Interviewer: Which surface of the target does this antibody Fv cover?

Designer: It covers a patch of the divalent-cation tolerance protein CutA where a helix runs into a loop, flanked by strands and a second helix. The structures here are models, and every binding outcome is a prediction drawn from them, not a measurement.

Interviewer: The target sequence is: MATGGSRKYLLFFVTGPEDHMRELARKLVEEKLAACVNLINGIKSTYWWEGKVSEDTESLLIIKTESSKAQELISFVRSNHPYRVPEVIGLEINTGNPEYLNWILESLNIK

The starting design is: VH: EVQLVESGGGLVQPGGSLRLSCAASGFDIYFVFMDWVRQAPGKGLEWVADVYALVGQIIYNQRFKGRFTLSVDRSKNTLYLQMNSLRAEDTAVYYCARSEPKQRGFDYWGQGTLVTVSS VL: DIQMTQSPSSLSASVGDRVTITCKASQDITFFLAWYQQKPGKAPKLLIYSGEYLHTGVPSRFSGSGSGTDFTLTISSLQPEDFATYYCQQSHSDPWTFGQGTKVEIK

Numbering is sequential along each chain. How do the two meet?

Designer: I'll mark binder residues VH or VL; all others are the target's. VH covers Trp49, Arg84 and Val85 and forms salt bridges with Glu50, Asp56, Glu58 and Arg84. VL lies against Pro17, His20 and the stretch from Ser79 to Pro82. Each candidate is compared with the baseline, the best design so far.

Interviewer: What happens with VH F31E + VL T30K + VL Y53S?

Designer: Predicted affinity stays about level, so the baseline stands. Both position 31 side chains in VH only graze Trw49's edge of the site, and VL Lys30 only brushes Ser79 and Asn80. In CDR-L2, VL Ser53 gives up tyrosine's packing on Pro17, His20 and Pro82 and its hydrogen bond to His20. VH Arg104 also loses Tyr83, and VL Ser50 its bond to Pro82. The contacts don't explain why so much is tolerated.

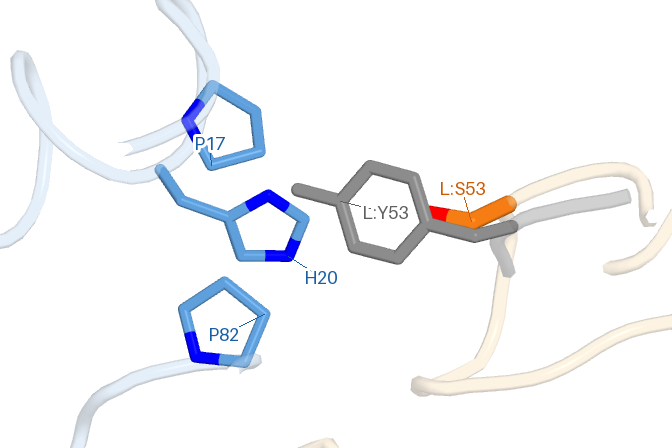
VL Y53S beside target Pro17, His20 and Pro82, with the old side chain gray, the new one orange and target residues blue. These views use one predicted model apiece and draw its polar contacts as dashes; a bond that most other predictions lack is treated as absent in the text.

Interviewer: And VH F33R, in CDR-H1?

Designer: It ranks far lower. VH Phe33 lies against Arg84 and Val85, while the arginine version has no reliable modelled placement. Replacing a flat, nonpolar ring with a positive charge beside Arg84 probably costs packing and adds repulsion.

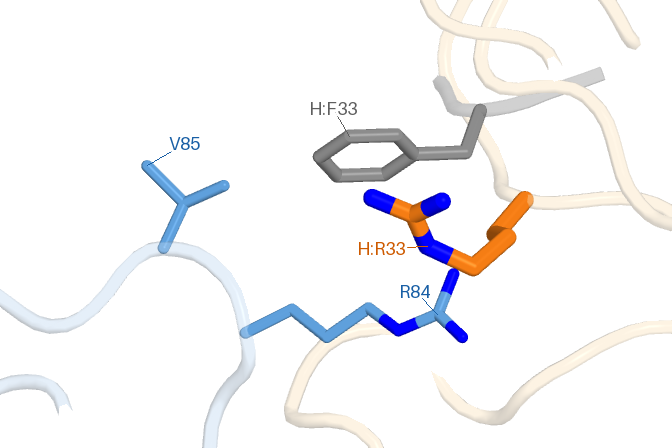
VH F33R with target Arg84 and Val85.

Interviewer: How does VL S50M fare in CDR-L2?

Designer: Predicted affinity falls. VL Ser50 packs against Pro82 and hydrogen-bonds to its backbone; methionine keeps only the packing. VL Phe32 gains His81, but VL Phe31 loses Asn80 and VL Tyr53 loses Pro17. A small polar side chain seems to fit this spot better.

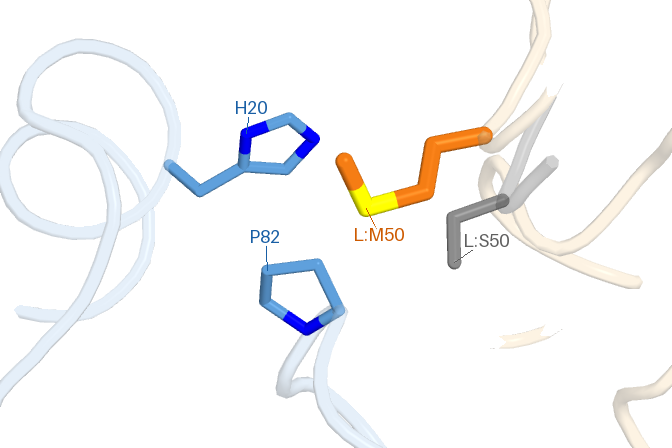
VL S50M with target His20 and Pro82.

Interviewer: What about VH P101F, in CDR-H3?

Designer: That candidate ranks lower. Like proline, phenylalanine rests on Trp49 and Val85 and keeps the backbone hydrogen bonds with Arg84 and Val85. VH Ser99 gains a bond to Arg84, while VH Tyr52 loses Val85. Proline's compact, rigid ring may shape the loop without crowding its neighbours.

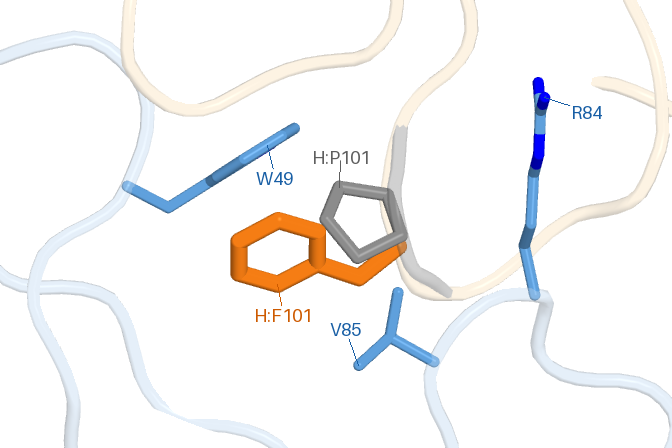
VH P101F with target Trp49, Arg84 and Val85.

Interviewer: And in combination, as VH F31G + VH P101F + VL Y53V?

Designer: Again predicted affinity falls, and the complex is too uncertain to read new contacts. The swaps remove a ring near Trp49, the proline against Val85 and the tyrosine on His20. VH P101F is unfavorable alone, but I can't apportion the loss here.

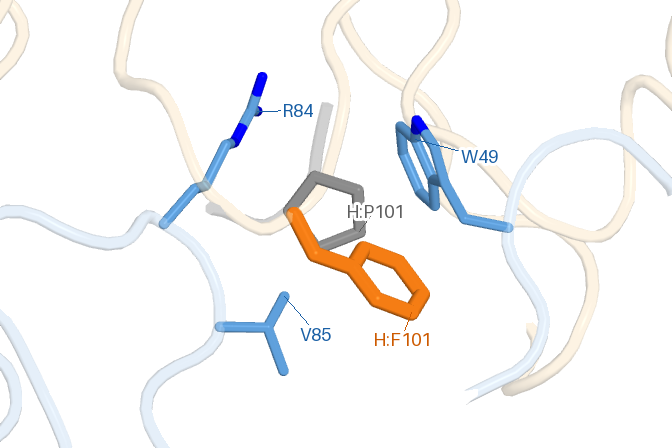
VH P101F, one of the combined swaps, with target Trp49, Arg84 and Val85.

Interviewer: What does VL S50G do?

Designer: It ranks lower, with no dependable binding geometry. Glycine has no side chain to meet Pro82 and may loosen the loop. Since methionine also loses ground, serine's size and hydroxyl together look well suited here.

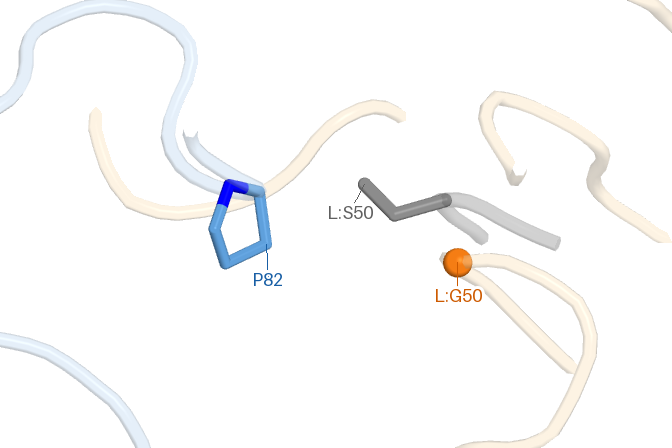
VL S50G with target Pro82.

Interviewer: How about VH S99V, in CDR-H3?

Designer: Predicted affinity rises, and this becomes the baseline. Serine and valine both only skim Arg84, but VH Gln103 gains a backbone hydrogen bond with that residue. Branched valine restricts the backbone, so it may help indirectly by steadying this loop.

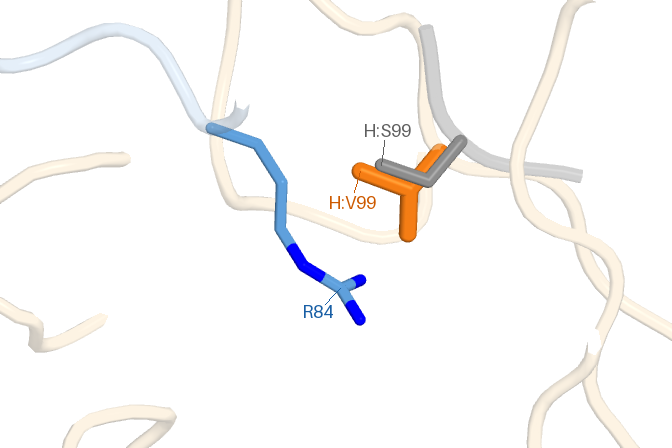
VH S99V with target Arg84.

Interviewer: What comes of VL E52A?

Designer: The ranking hardly moves, and the swap is left behind. VL Glu52, in CDR-L2, leans on His20, whereas alanine makes no lasting contact. That peripheral touch appears dispensable.

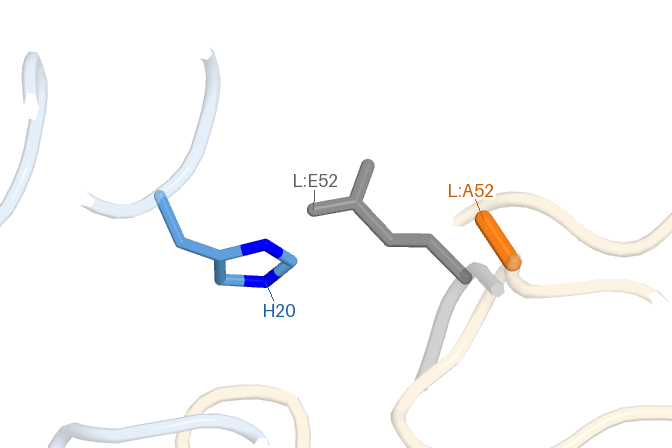
VL E52A with target His20.

Interviewer: And VH F31E + VL F32H + VL L33V?

Designer: This ranks higher, and all three carry forward. In CDR-L1, VL His32 keeps phenylalanine's packing on Ser79 and adds a hydrogen bond to the His81 backbone. A ring that can donate a hydrogen bond plausibly suits a helix end, where carbonyls are exposed. VH Glu31 still only grazes Trp49, and neither residue at VL 33 engages the target. No candidate isolates which swap helps.

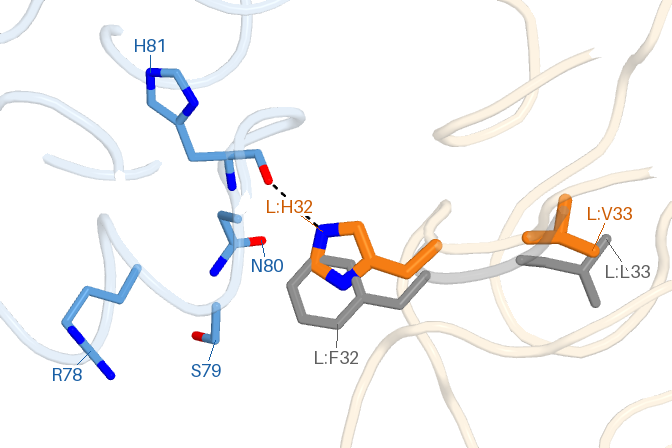
VL F32H + VL L33V with target Arg78, Ser79, Asn80 and His81.

Interviewer: What follows from VH D50S + VH Y52K + VH R98G?

Designer: Predicted affinity falls sharply, and no trustworthy complex emerges. In the baseline, VH Asp50 pairs with Arg84, VH Tyr52 covers Val85, and VH Arg98 pairs with Glu50. Removing those charge partners while putting lysine beside a hydrophobic residue is a likely cause, though the individual costs are unknown.

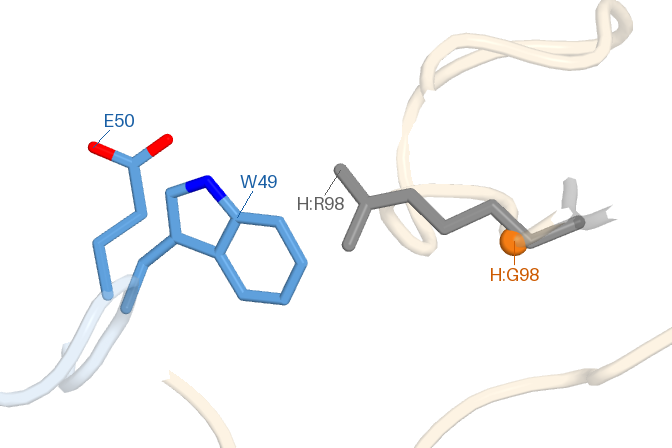
VH R98G, one of the combined swaps, with target Trp49 and Glu50.

Interviewer: What if VH V99S restores the serine?

Designer: It ranks about the same, so valine stays. Either residue just brushes Arg84. VH Gln103 loses its backbone bond and VL Tyr53 slips off Pro82, without evident cost. Valine's earlier advantage may depend on its surroundings, and that bond is a doubtful explanation for it.

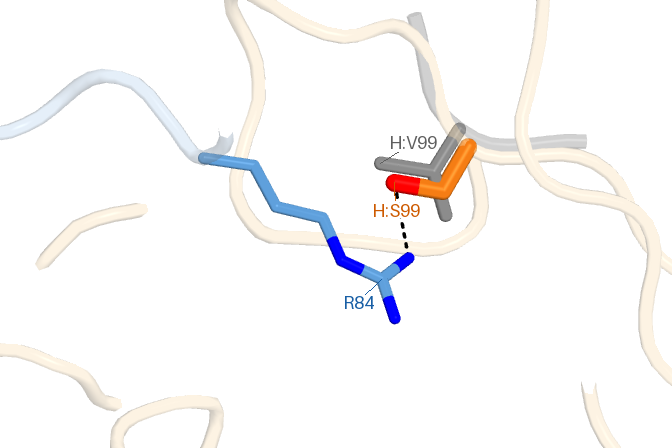
VH V99S with target Arg84.

Interviewer: How does VH E100P, in CDR-H3, compare?

Designer: Predicted affinity rises, giving a new baseline. Proline packs against Trp49 as glutamate does, and VH Lys102 gains contact with Tyr47. Proline suits an aromatic face and may stiffen the loop. It also removes a negative charge that sits near Glu50 in the starting model, which could contribute.

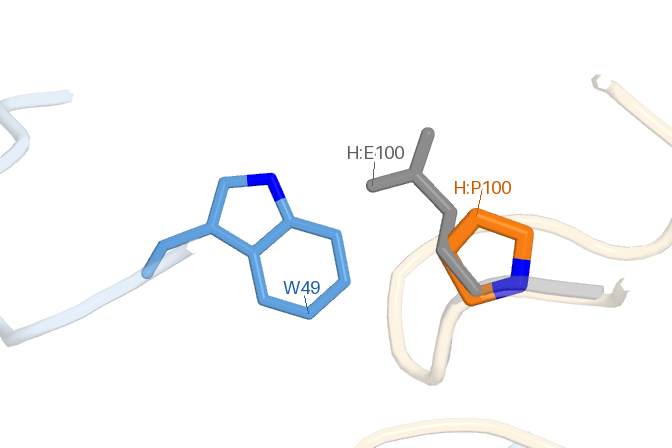
VH E100P with target Trp49.

Interviewer: And VL T30K alone, in CDR-L1?

Designer: There is no clear change in predicted affinity, so threonine remains. Lysine rests on Asn80, which threonine only grazes. VL His32 moves its backbone bond from His81 to Ser79, while VL Glu52 leaves His20 and VL Tyr53 leaves Pro82. This looks like an even trade at the rim.

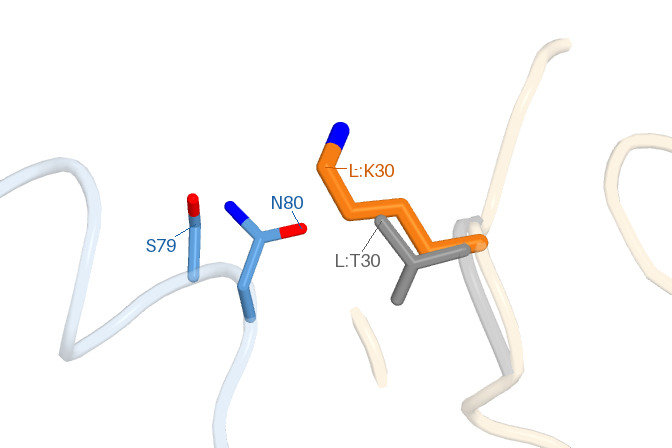
VL T30K with target Ser79 and Asn80.

Interviewer: What about VL H92Y, in CDR-L3?

Designer: The candidate ranks level with the baseline and isn't kept. Neither ring does more than skim Ser79. VL Asp94 gains a salt bridge with Arg84, VL His32 again switches to Ser79, and VL Ser50 loses Pro82 entirely. These changes may cancel, so serine's hydrogen bond doesn't look indispensable.

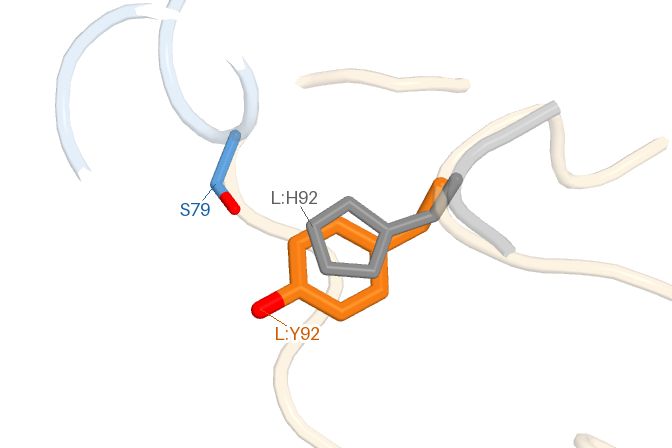
VL H92Y with target Ser79.

Interviewer: What happens with VH Q103M, in CDR-H3?

Designer: It ranks higher and becomes the baseline. Glutamine's backbone bond with Arg84 disappears, and methionine only lightly touches Pro82, Tyr83 and Arg84. Packing is also lost between VH Arg104 and Arg84, VL Glu52 and His20, and VL Tyr53 and Pro82. A nonpolar side chain might sit more comfortably here, but the contacts don't account for the gain.

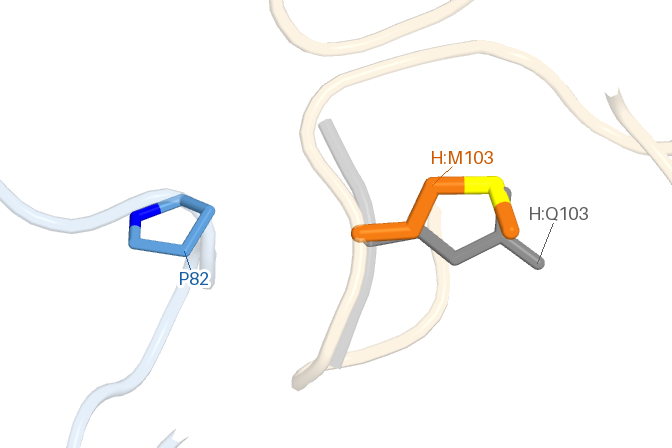
VH Q103M with target Pro82.

Interviewer: And VH R104K + VL Y53K + VL H55Q?

Designer: Predicted affinity is essentially unchanged, so the baseline holds. VH Arg104 bonds to the backbones of Arg78, His81 and Tyr83. Lysine, with its smaller charged head, keeps only the His81 bond and shifts its packing from Pro82 to Arg84, retaining Tyr83. VL Lys53 trades tyrosine's hold on His20 for a salt bridge with Asp19, which may compensate. VL 55 stays clear of the target, and VL His32 switches to Ser79.

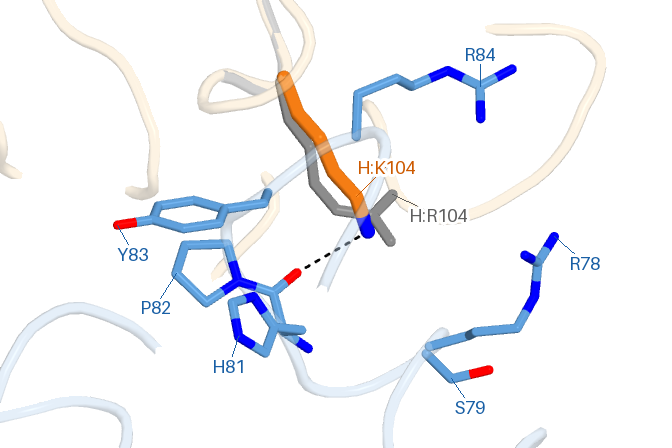
VH R104K, one of the combined swaps, with target Arg78, Ser79, His81, Pro82, Tyr83 and Arg84.

Interviewer: Which design comes out best overall?

Designer: The one carrying VH F31E + VH S99V + VH E100P + VH Q103M + VL F32H + VL L33V. It ranks far higher than the start, with a confidently modelled interface in which VH Glu31 now packs on Trp49 and bonds to the Glu50 backbone.

Its sequence is: VH: EVQLVESGGGLVQPGGSLRLSCAASGFDIYEVFMDWVRQAPGKGLEWVADVYALVGQIIYNQRFKGRFTLSVDRSKNTLYLQMNSLRAEDTAVYYCARVPPKMRGFDYWGQGTLVTVSS VL: DIQMTQSPSSLSASVGDRVTITCKASQDITFHVAWYQQKPGKAPKLLIYSGEYLHTGVPSRFSGSGSGTDFTLTISSLQPEDFATYYCQQSHSDPWTFGQGTKVEIK

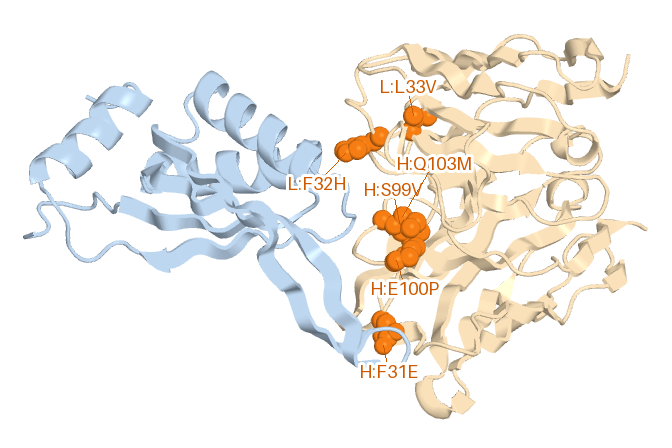
The whole final complex, with the target pale blue, the binder pale orange and side chains that differ from the start as orange spheres.

Interviewer: So what does this target want from a binder?

Designer: The predictions favor nonpolar cover for Trp49, Arg84 and Val85: prolines at VH 100 and 101, with aromatic rings at VH 33, VH 52 and VL 96. Methionine is preferred at VH 103 and, less certainly, valine at VH 99. Positive side chains at VH 98 and 102 meet Glu50, Asp56 and Glu58. The backbone from Arg78 to Tyr83 takes hydrogen-bond donors such as VH Arg104 and VL His32, while VL Phe31 and a small serine at VL 50 cover Pro82.

The rim at VL 30, 52 and 92 appears tolerant. The predictions argue against arginine at VH 33, phenylalanine at VH 101, methionine or glycine at VL 50, and stripping VH Asp50, Tyr52 and Arg98 together.